# Fitting a helical binder to a surface of loops and arginines

The DUF4376 domain-containing protein from Desulfovibrio poses a problem of mixed chemistry. At this site, small hydrophobic patches lie among arginines and the backbone groups of strands and loops. A binder has to cover the greasy parts while compensating the polar groups for the water it displaces. Our candidate is a helical minibinder of 73 residues.

Target sequence: MTTLYAYHPATGEYLGSRPAQIVNGRELTRSAHATTTPPPDIPDGHAARWTGAIWECVEDHRRRLDATGTPQSGTAYWLPGEGDDWQSPPRYMKALGPLPAGAVTERPAPTLDEARAAALAALNAAFAAAEAEGRVMSSAGFVIDATERSNRDIEGLITSMEATSTPQTVFCAADNSFHSVTLEQLRAMRLEVIAHGQALYARKWALRQAIEAAETVAGLQGIVISFAEVNA

Starting binder: MDEIYKLVEKVLNDPKLSEKKIDKLYDILEEYSSAESLISYRERRGLPESWKEAKEELKKIIKEFIKEVKEEK

Here is the predicted structure of the unmutated complex.
């Protein structure tokens, strides 16, 4: 029984083996895109490719995913000579063969200036997010929004209550629950919102000073850019 | 399968069939077997859907050849 070893019509990649079909006692052994020559043993990271005369063992750096979309193999690489830098997405081969000349398999390192600029940009983005999502545990016993709008809204309530001699009003907490609050409680809450904003700016300044003072890329990458300690 | 191989076996046992027609039929069967094999490796991607169409065209050619042989008596 003759075994046929199929190869991809365009690339020559080994696809698999099958026994030759038999019709009326004759084996069909001249099938296109197959050979009776078995491929060699193929080490991990390689594939067999038919040259028209022999099998060759070639590097296989292509990205492969399983049926669920989970990566199973592939070699991420960068081409610094083609302008890839530390922020460039990795490249993956689309064909069999070695990586291109000049390929590196580790992400290029940033320069100190590039790392500092990126850290400052990340700081500004994290600060903007912290301002927009600001919350503080108030002395009234519930968490309140601690944003610029919160400050203005509380000020407006205080002004209205003073003008109308209203002793209590309903306030919406950060979790959308409603609470009865006094004028005295609102005044304390306003100061607590202001203090939260001041703490955010103090943290931003401290991080900015650390980023500007860092003398190495490793030092910059070690700076934890976080405002979580300021929130409730 | 495959019904095509069975149909061809019946024709190949006809002692009146010329050697040239036998050789031609085996050539077509080699192409059919190749197309069938490549379709079976479908999960290996990169194979064009046109291989299914090629297999069906080859099946039609084989059936027409068989019909012509039977009509010549």
């Amino acid at each position: 029984m003759t075994t046929l070893y199929a190869y991809h019509p365009a690339t020559g990649e080994y696809l698999g083996s099958r026994p030759a079909q038999i019709v009326n006692g004759r084996e069909l052994t001249r099938s296109a895109h197959a050979t009776t020559t078995p491929p060699p043993d193929i080490p991990d990271g390689h594939a067999a490719r038919w040259t028209g005369a022999i099998w060759e063992c070639v590097e296989d750096h292509r990205r492969r995913l399983d049926a669920t979309g989970t990566p199973q193999s592939g070699t991420a690489y960068w081409l610094p000579g083609e302008g890839d830098d530390w922020q460039s997405p990795p490249r993956y081969m689309k064909a069999l063969g070695p990586l291109p000349a000049g390929a590196v398999t580790e992400r290029p390192a940033p320069t100190l200036d590039e790392a500092r600029a990126a850290a400052l940009a990340a700081l500004n983005a994290a600060f903007a997010a912290a301002e927009a999502e600001g919350r503080v545990m108030s002395s009234a016993g519930f968490v309140i929004d601690a944003t610029e709008r919160s400050n203005r809204d509380i000020e407006g309530l205080i002004t209205s209550m003073e003008a109308t001699s209203t002793p209590q009003t309903v306030f919406c907490a950060a979790d959308n629950s409603f609470h009865s609050v006094t004028l005295e409680q609102l005044r304390a809450m306003r100061l607590e919102v202001i203090a939260h904003g001041q703490a955010l700016y103090a943290r931003k300044w401290a991080l900015r000073q650390a980023i500007e003072a860092a003398e190495t890329v490793a030092g910059l990458q070690g700076i934890v850019i976080s405002f979580a300690e300021v929130n409730a | 399968m495959d019904e095509i191989y069975k149909l061809v076996e019946k024709v190949l046992n006809d002692p009146k069939l010329s050697e040239k027609k036998i050789d031609k039929l085996y050539d077509i069967l080699e192409e059919y077997s190749s197309a069938e094999s490549l379709i079976s490796y479908r999960e290996r991607r990169g194979l064009p859907e046109s291989w299914k169409e090629a297999k069906e065209e080859l099946k039609k050619i084989i059936k027409e050849f068989i019909k012509e042989v039977k009509e010549e008596k």

All structures and changes in binding here come from computational prediction, with nothing measured at the bench. Each step mutates the incumbent, the best design so far, and its mutations carry forward only if the variant takes over.

## The second helix against target R18

Step 1 is Y5R/E9P/D27M/S37N, and predicted binding deteriorates sharply. In the starting binder, Y5 and E9 rest against target V23 and its neighbours, D27 forms a salt bridge with target R30, and S37 hydrogen-bonds to target R18. The variant cannot be placed reliably, so its contacts are unknown. Proline may disrupt the first helix, but any of the four mutations could contribute.

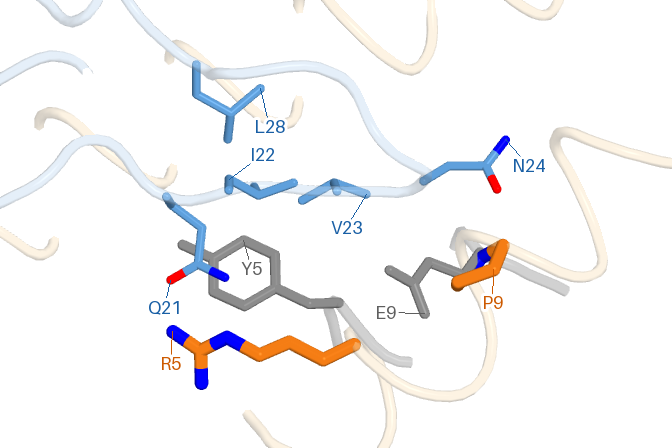
Y5R/E9P laid onto the earlier pose near target Q21, V23 and N24, with old side chains gray, new ones orange and target residues blue. In every panel, a dashed line is a polar contact in that particular model; some don't hold up in repeat predictions, and the text doesn't count them.

In step 2, the E9S/S33D/S34G variant has a stronger modelled bond with the target and becomes the incumbent. Binder D33 turns serine's hydrogen bond with target R18 into a salt bridge, lies against target L28 and hydrogen-bonds to target S31. Binder S9 and G34 give up most of their predecessors' contacts, while the backbone of binder E30 gains a hydrogen bond to that of target A32. Plausibly, glycine lets the helix approach while aspartate pairs with the positive charge.

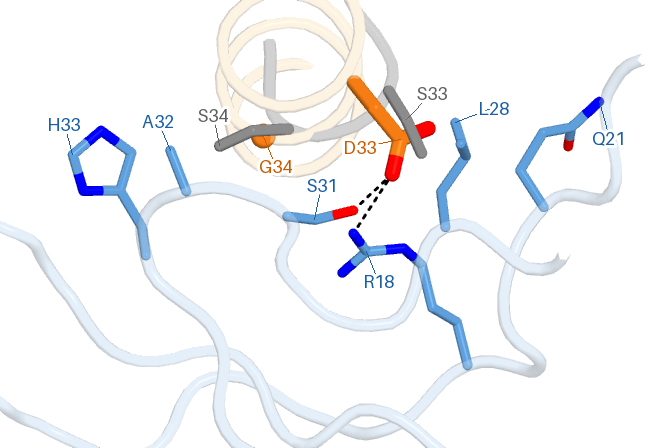
S33D/S34G beside target R18, L28, S31 and A32.

As a result of V8R/E30I in step 3, predicted affinity falls steeply. Binder V8 only grazes target V23, whereas E30 lies along the target loop and hydrogen-bonds to its backbone at R30 and S31. Isoleucine's side chain cannot make such bonds, but with no trustworthy pose, the new arginine is also suspect.

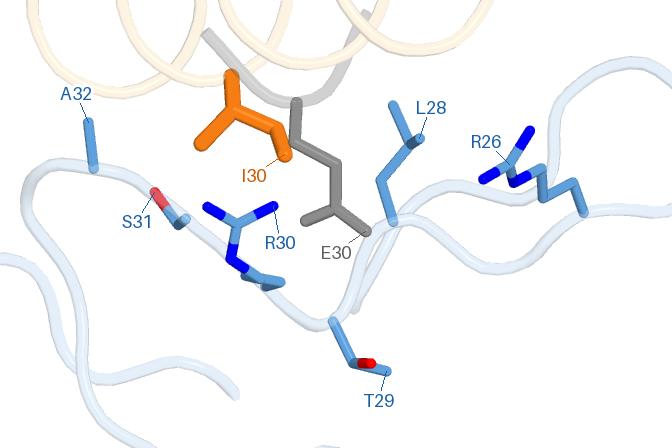
E30I beside target L28, R30, S31 and A32.

The Y26F/D33R variant of step 4 is expected to engage the target far less strongly than the incumbent. No dependable complex emerges. Phenylalanine lacks the hydroxyl that binder Y26 offers the backbone of target V23, and arginine at binder position 33 would face target R18 with a like charge, probably replacing attraction with repulsion.

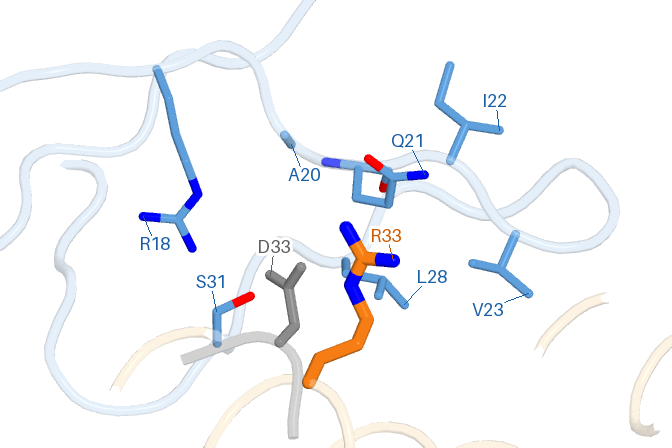
D33R laid onto the earlier pose near target R18, L28 and S31.

With L29F/E31A/R42K in step 5, computed recognition of the target is much poorer. Binder L29 nestles against target V23 and L28, while E31 skims target A32 and R42 has no lasting partner. Crowding by phenylalanine is a reasonable guess, though the variant's placement is too uncertain to check it.

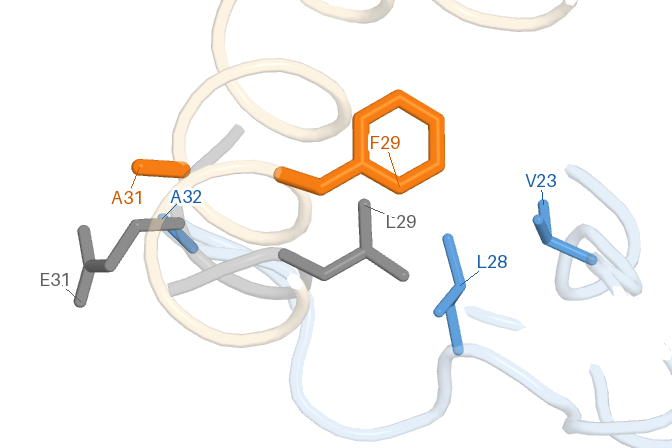
L29F/E31A beside target V23, L28 and A32.

The E30Y/D33V/L38K change in step 6 is predicted to hurt binding badly, and it yields no credible pose. It removes the acids facing the target's loop backbone and R18, and puts a charge where binder L38 covers target P9 and H33. These possible costs cannot be separated.

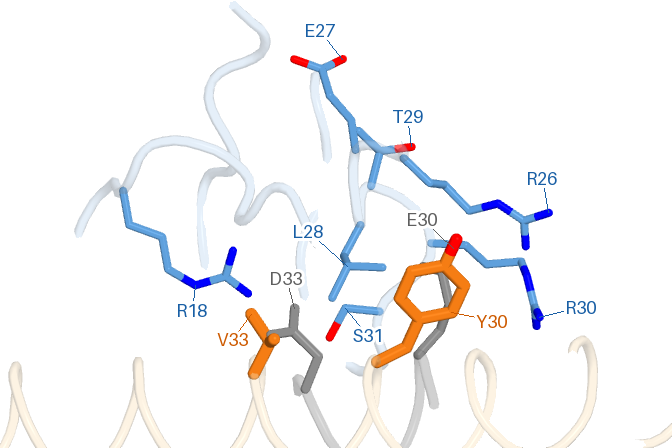
E30Y/D33V beside target R18, L28, R30 and S31.

After L29G/E30L/R42Q/R45K in step 7, modelled binding deteriorates greatly, leaving the new contacts undefined. Glycine strips away the side chain that meets target V23 and L28 and may loosen the helix, while leucine lacks the polar tip of binder E30. Lysine retains the positive charge that binder R45 holds near target R62 and R64.

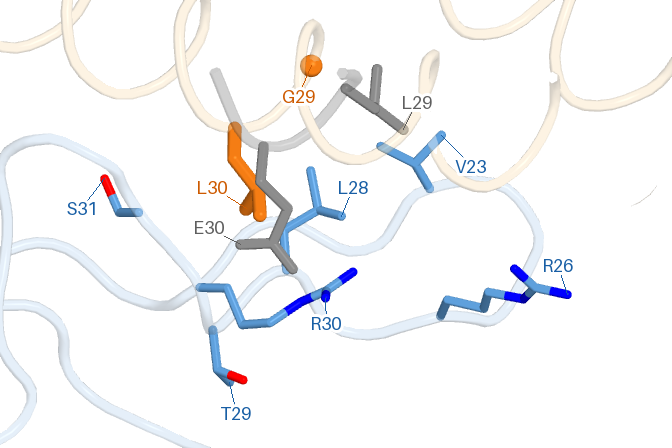
L29G/E30L beside target V23, L28, R30 and S31.

## The flanking loops and the centre

In step 8, the Y26V/L38N/Y41N/W51H variant has a predicted bond about as strong as the incumbent's and is not kept. Binder V26 and N41 lose the tyrosines' hydrogen bonds to the target backbone, and H51 loses tryptophan's contact with target P9. However, binder N38 still touches P9 and bonds to the backbone of target Y7. New hydrogen bonds also link binder S9 and N13 to target N24, and binder R45 to target Y14, so gains may offset losses.

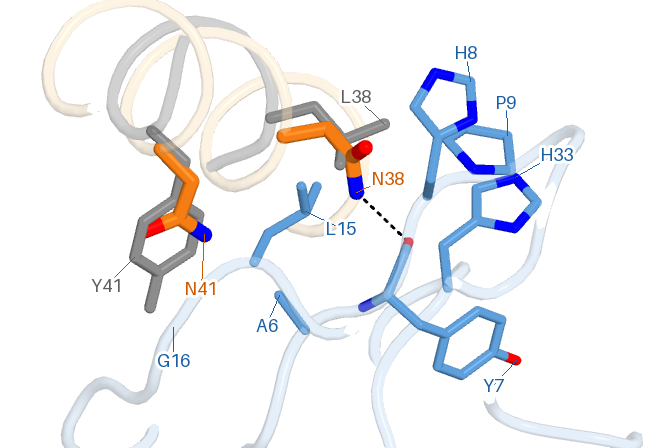
L38N/Y41N beside target Y7, P9, L15 and H33.

As a result of E31M/D33T in step 9, expected affinity drops heavily, and the binder finds no convincing position. Binder E31 hardly meets the target, so the likelier cause is threonine's inability to replace the salt bridge between binder D33 and target R18.

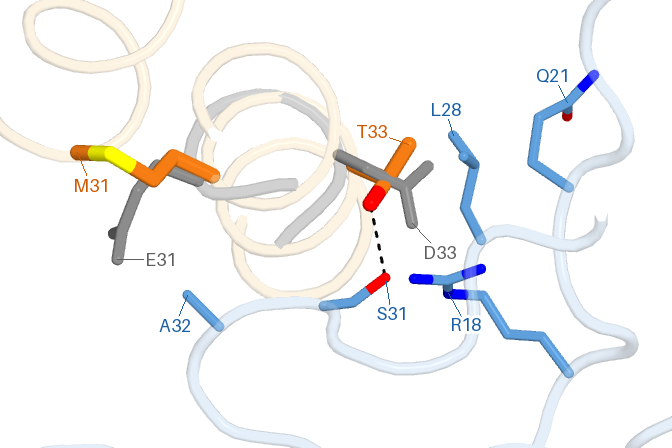
E31M/D33T beside target R18, S31 and A32.

The Y26L/E30R/Y41L variant of step 10 is modelled to engage the target about as strongly as the incumbent, which stays. The leucines keep contact with target R26 and L15 but lose the tyrosines' hydrogen bonds, while binder S9 and N13 gain bonds to target N24. Binder R30 lies against target R30 despite their like charges and preserves the backbone bond to target A32. Glutamate is evidently not indispensable here.

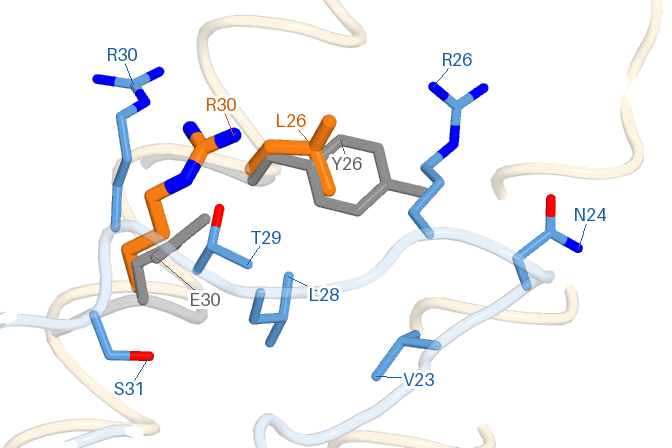
Y26L/E30R beside target V23, R26, L28 and R30.

With S9Q/E31N/Y41R in step 11, predicted recognition roughly equals the incumbent's, and nothing carries forward. Binder Q9 reaches the backbone of target N24, and N31 remains marginal. Like tyrosine, binder R41 hydrogen-bonds to the target strand, now at L15 and S17, but its charge near target R18 may cancel any benefit.

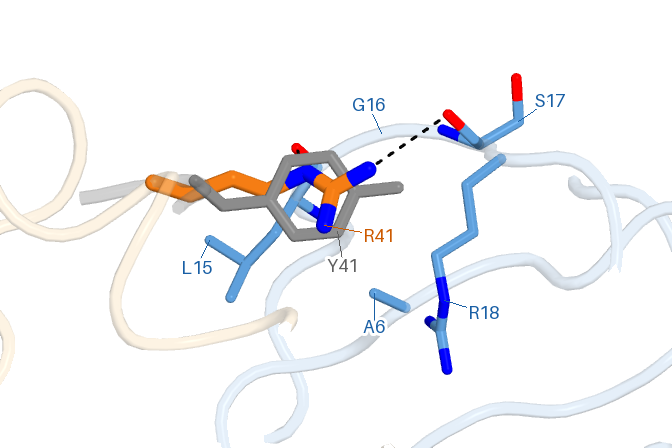
Y41R beside target L15, G16, S17 and R18.

The D14K/G34S/R42K change in step 12 severely hurts computed binding. Binder positions 14 and 42 have no persistent target contact before or after. Binder S34 regains its hydrogen bond to target A32, but the pose shifts: binder E30 loses its backbone bond to A32, and both E30 and D33 stop packing against target S31. This suggests that even a small side chain at position 34 obstructs a close fit.

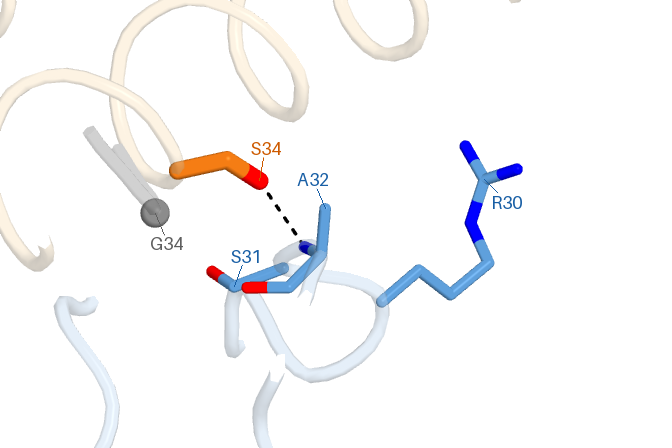
G34S beside target R30, S31 and A32.

After Y5K/Y26L/D33N in step 13, predicted binding deteriorates markedly, with no reliable arrangement to inspect. Y26L is tolerated in step 10, which points toward the other mutations. Lysine replaces a ring lying on target Q21 and V23, and asparagine mimics aspartate's shape without the charge that attracts target R18.

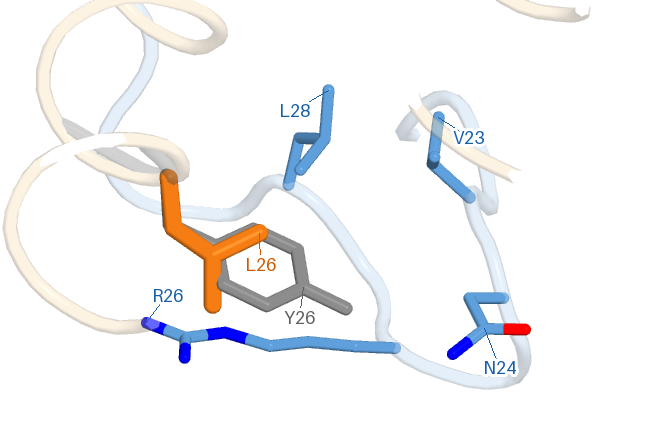
Y26L laid onto the earlier pose near target V23, R26 and L28.

In step 14, the E30Q/G34L/L38H variant has a far weaker modelled bond with the target, and its docking is uncertain. Leucine probably needs more room than binder G34 has beside target S31 and A32. Neutralising binder E30, or setting a more polar residue against target P9 and H33, may add to the cost.

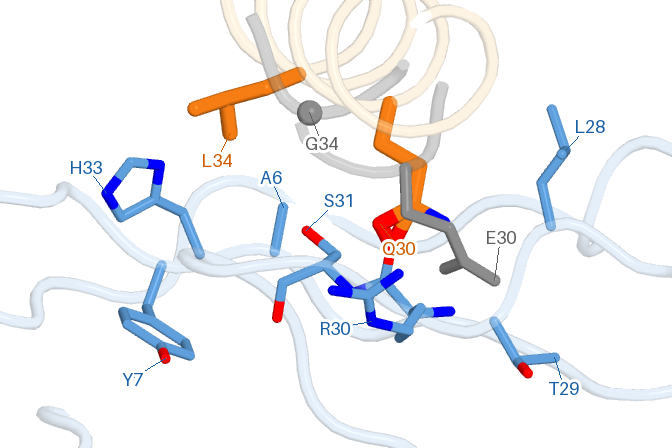
E30Q/G34L beside target L28, R30, S31 and H33.

## The strand around target G16 and the neighbouring loops

As a result of N13S/S37W in step 15, predicted affinity increases, giving a new incumbent. Binder position 13 only brushes target N24 either way. Binder W37 gives up serine's hydrogen bond to target R18 and spreads over target A6, L15, G16 and R18, while binder Y41 retreats to L15 alone. Burying this patch under a broad ring is the likely gain.

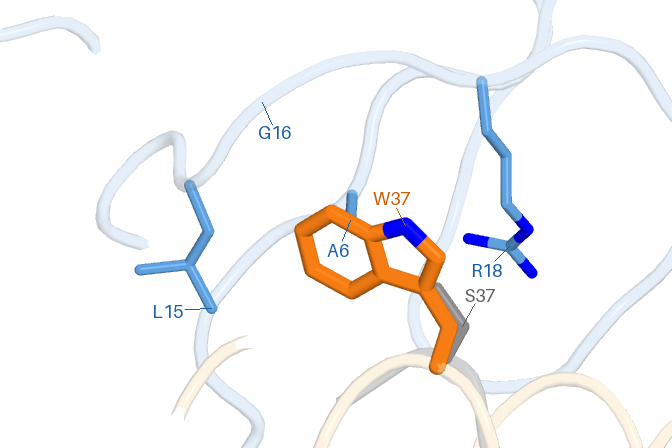
S37W beside target A6, L15, G16 and R18.

The S9D/D23M/L29V/E30M variant of step 16 is expected to engage the target about as strongly as the incumbent and is set aside. Binder D9 adds hydrogen bonds to target N24, M23 loses a faint contact with target R26, and V29 loses most of leucine's packing. Binder M30 forfeits glutamate's side-chain hydrogen bonds but keeps its packing and the backbone bond to target A32, echoing step 10.

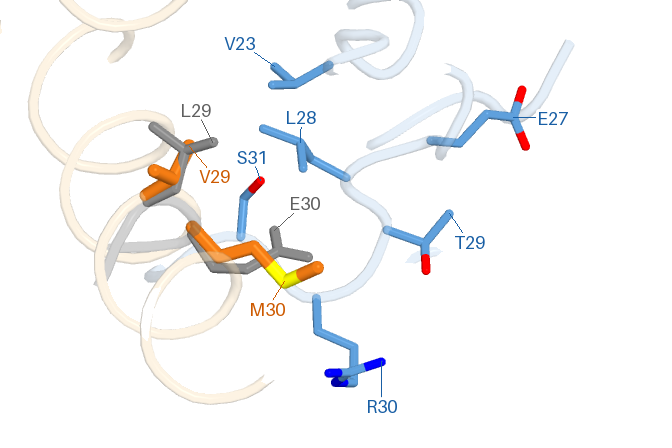
L29V/E30M beside target V23, L28, R30 and S31.

With D33S/G34S/W37S/Y41G in step 17, computed recognition is far poorer than in the incumbent. Binder S33 and S37 hydrogen-bond to target R18, but the salt bridge and most coverage of the strand disappear. As in step 12, serine at binder position 34 coincides with loss of the backbone bond between binder E30 and target A32.

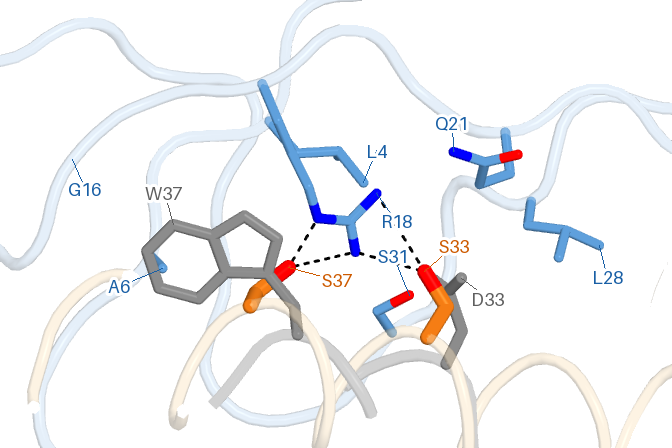
D33S/W37S beside target A6, G16, R18 and S31.

The W37G/Y41I/R44D/R45D change in step 18 helps predicted binding, and the variant takes over. Binder G37 scarcely reaches the target, but I41 now covers target L15, G16 and R18, apparently inheriting much of tryptophan's role. Binder D33 adds a backbone hydrogen bond to target R18 and binder W51 meets target H8, although binder E30 loses its hold on target S31. Binder positions 44 and 45 make no stable contact before or after, so contacts cannot explain any contribution from the aspartates.

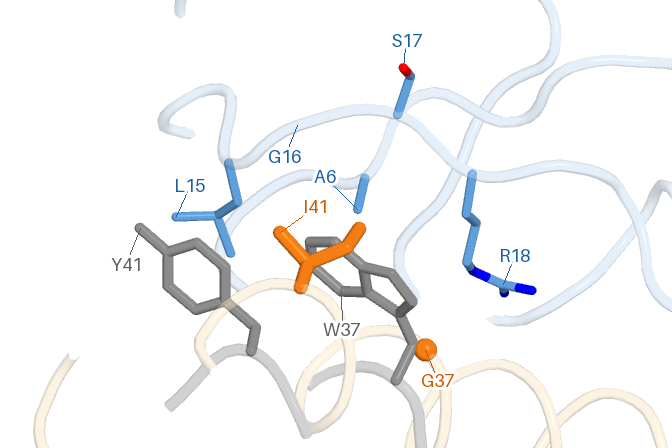
W37G/Y41I beside target L15, G16 and R18.

## The interface as a whole

The step 18 variant is the best design overall. It carries E9S/N13S/S33D/S34G/S37G/Y41I/R44D/R45D, has a confidently modelled interface, and is predicted to bind far better than the starting design.

Final binder: MDEIYKLVSKVLSDPKLSEKKIDKLYDILEEYDGAEGLISIREDDGLPESWKEAKEELKKIIKEFIKEVKEEK

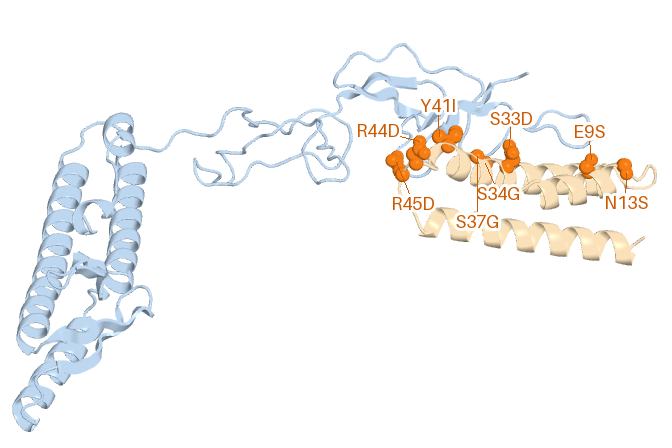
The whole final complex, with the target pale blue, the binder pale orange and side chains that differ from the start as orange spheres.

Because every step combines mutations, preferences at single positions remain inferences. The predictions most consistently favor aspartate at binder position 33, paired with target R18 and S31, and glycine at 34, where the helix passes close to the target loop. Every variant that replaces either fares much worse. They also favor hydrophobic cover over target L15, G16 and R18, from either binder W37 or binder I41 alongside G37.

Around this centre, the favored binder keeps Y5 against target Q21 and V23, an aliphatic L29 against target V23 and L28, and L38 against target P9 and H33. Binder positions 9, 26 and 41 accept varied side chains. Position 30 accepts long, flexible glutamate, methionine or arginine, each preserving the backbone bond to target A32. On the binder, the predictions argue chiefly against removing the negative charge at 33 or adding a side chain at 34, and more tentatively against phenylalanine or glycine at 29 and positive charge at 5 or 38.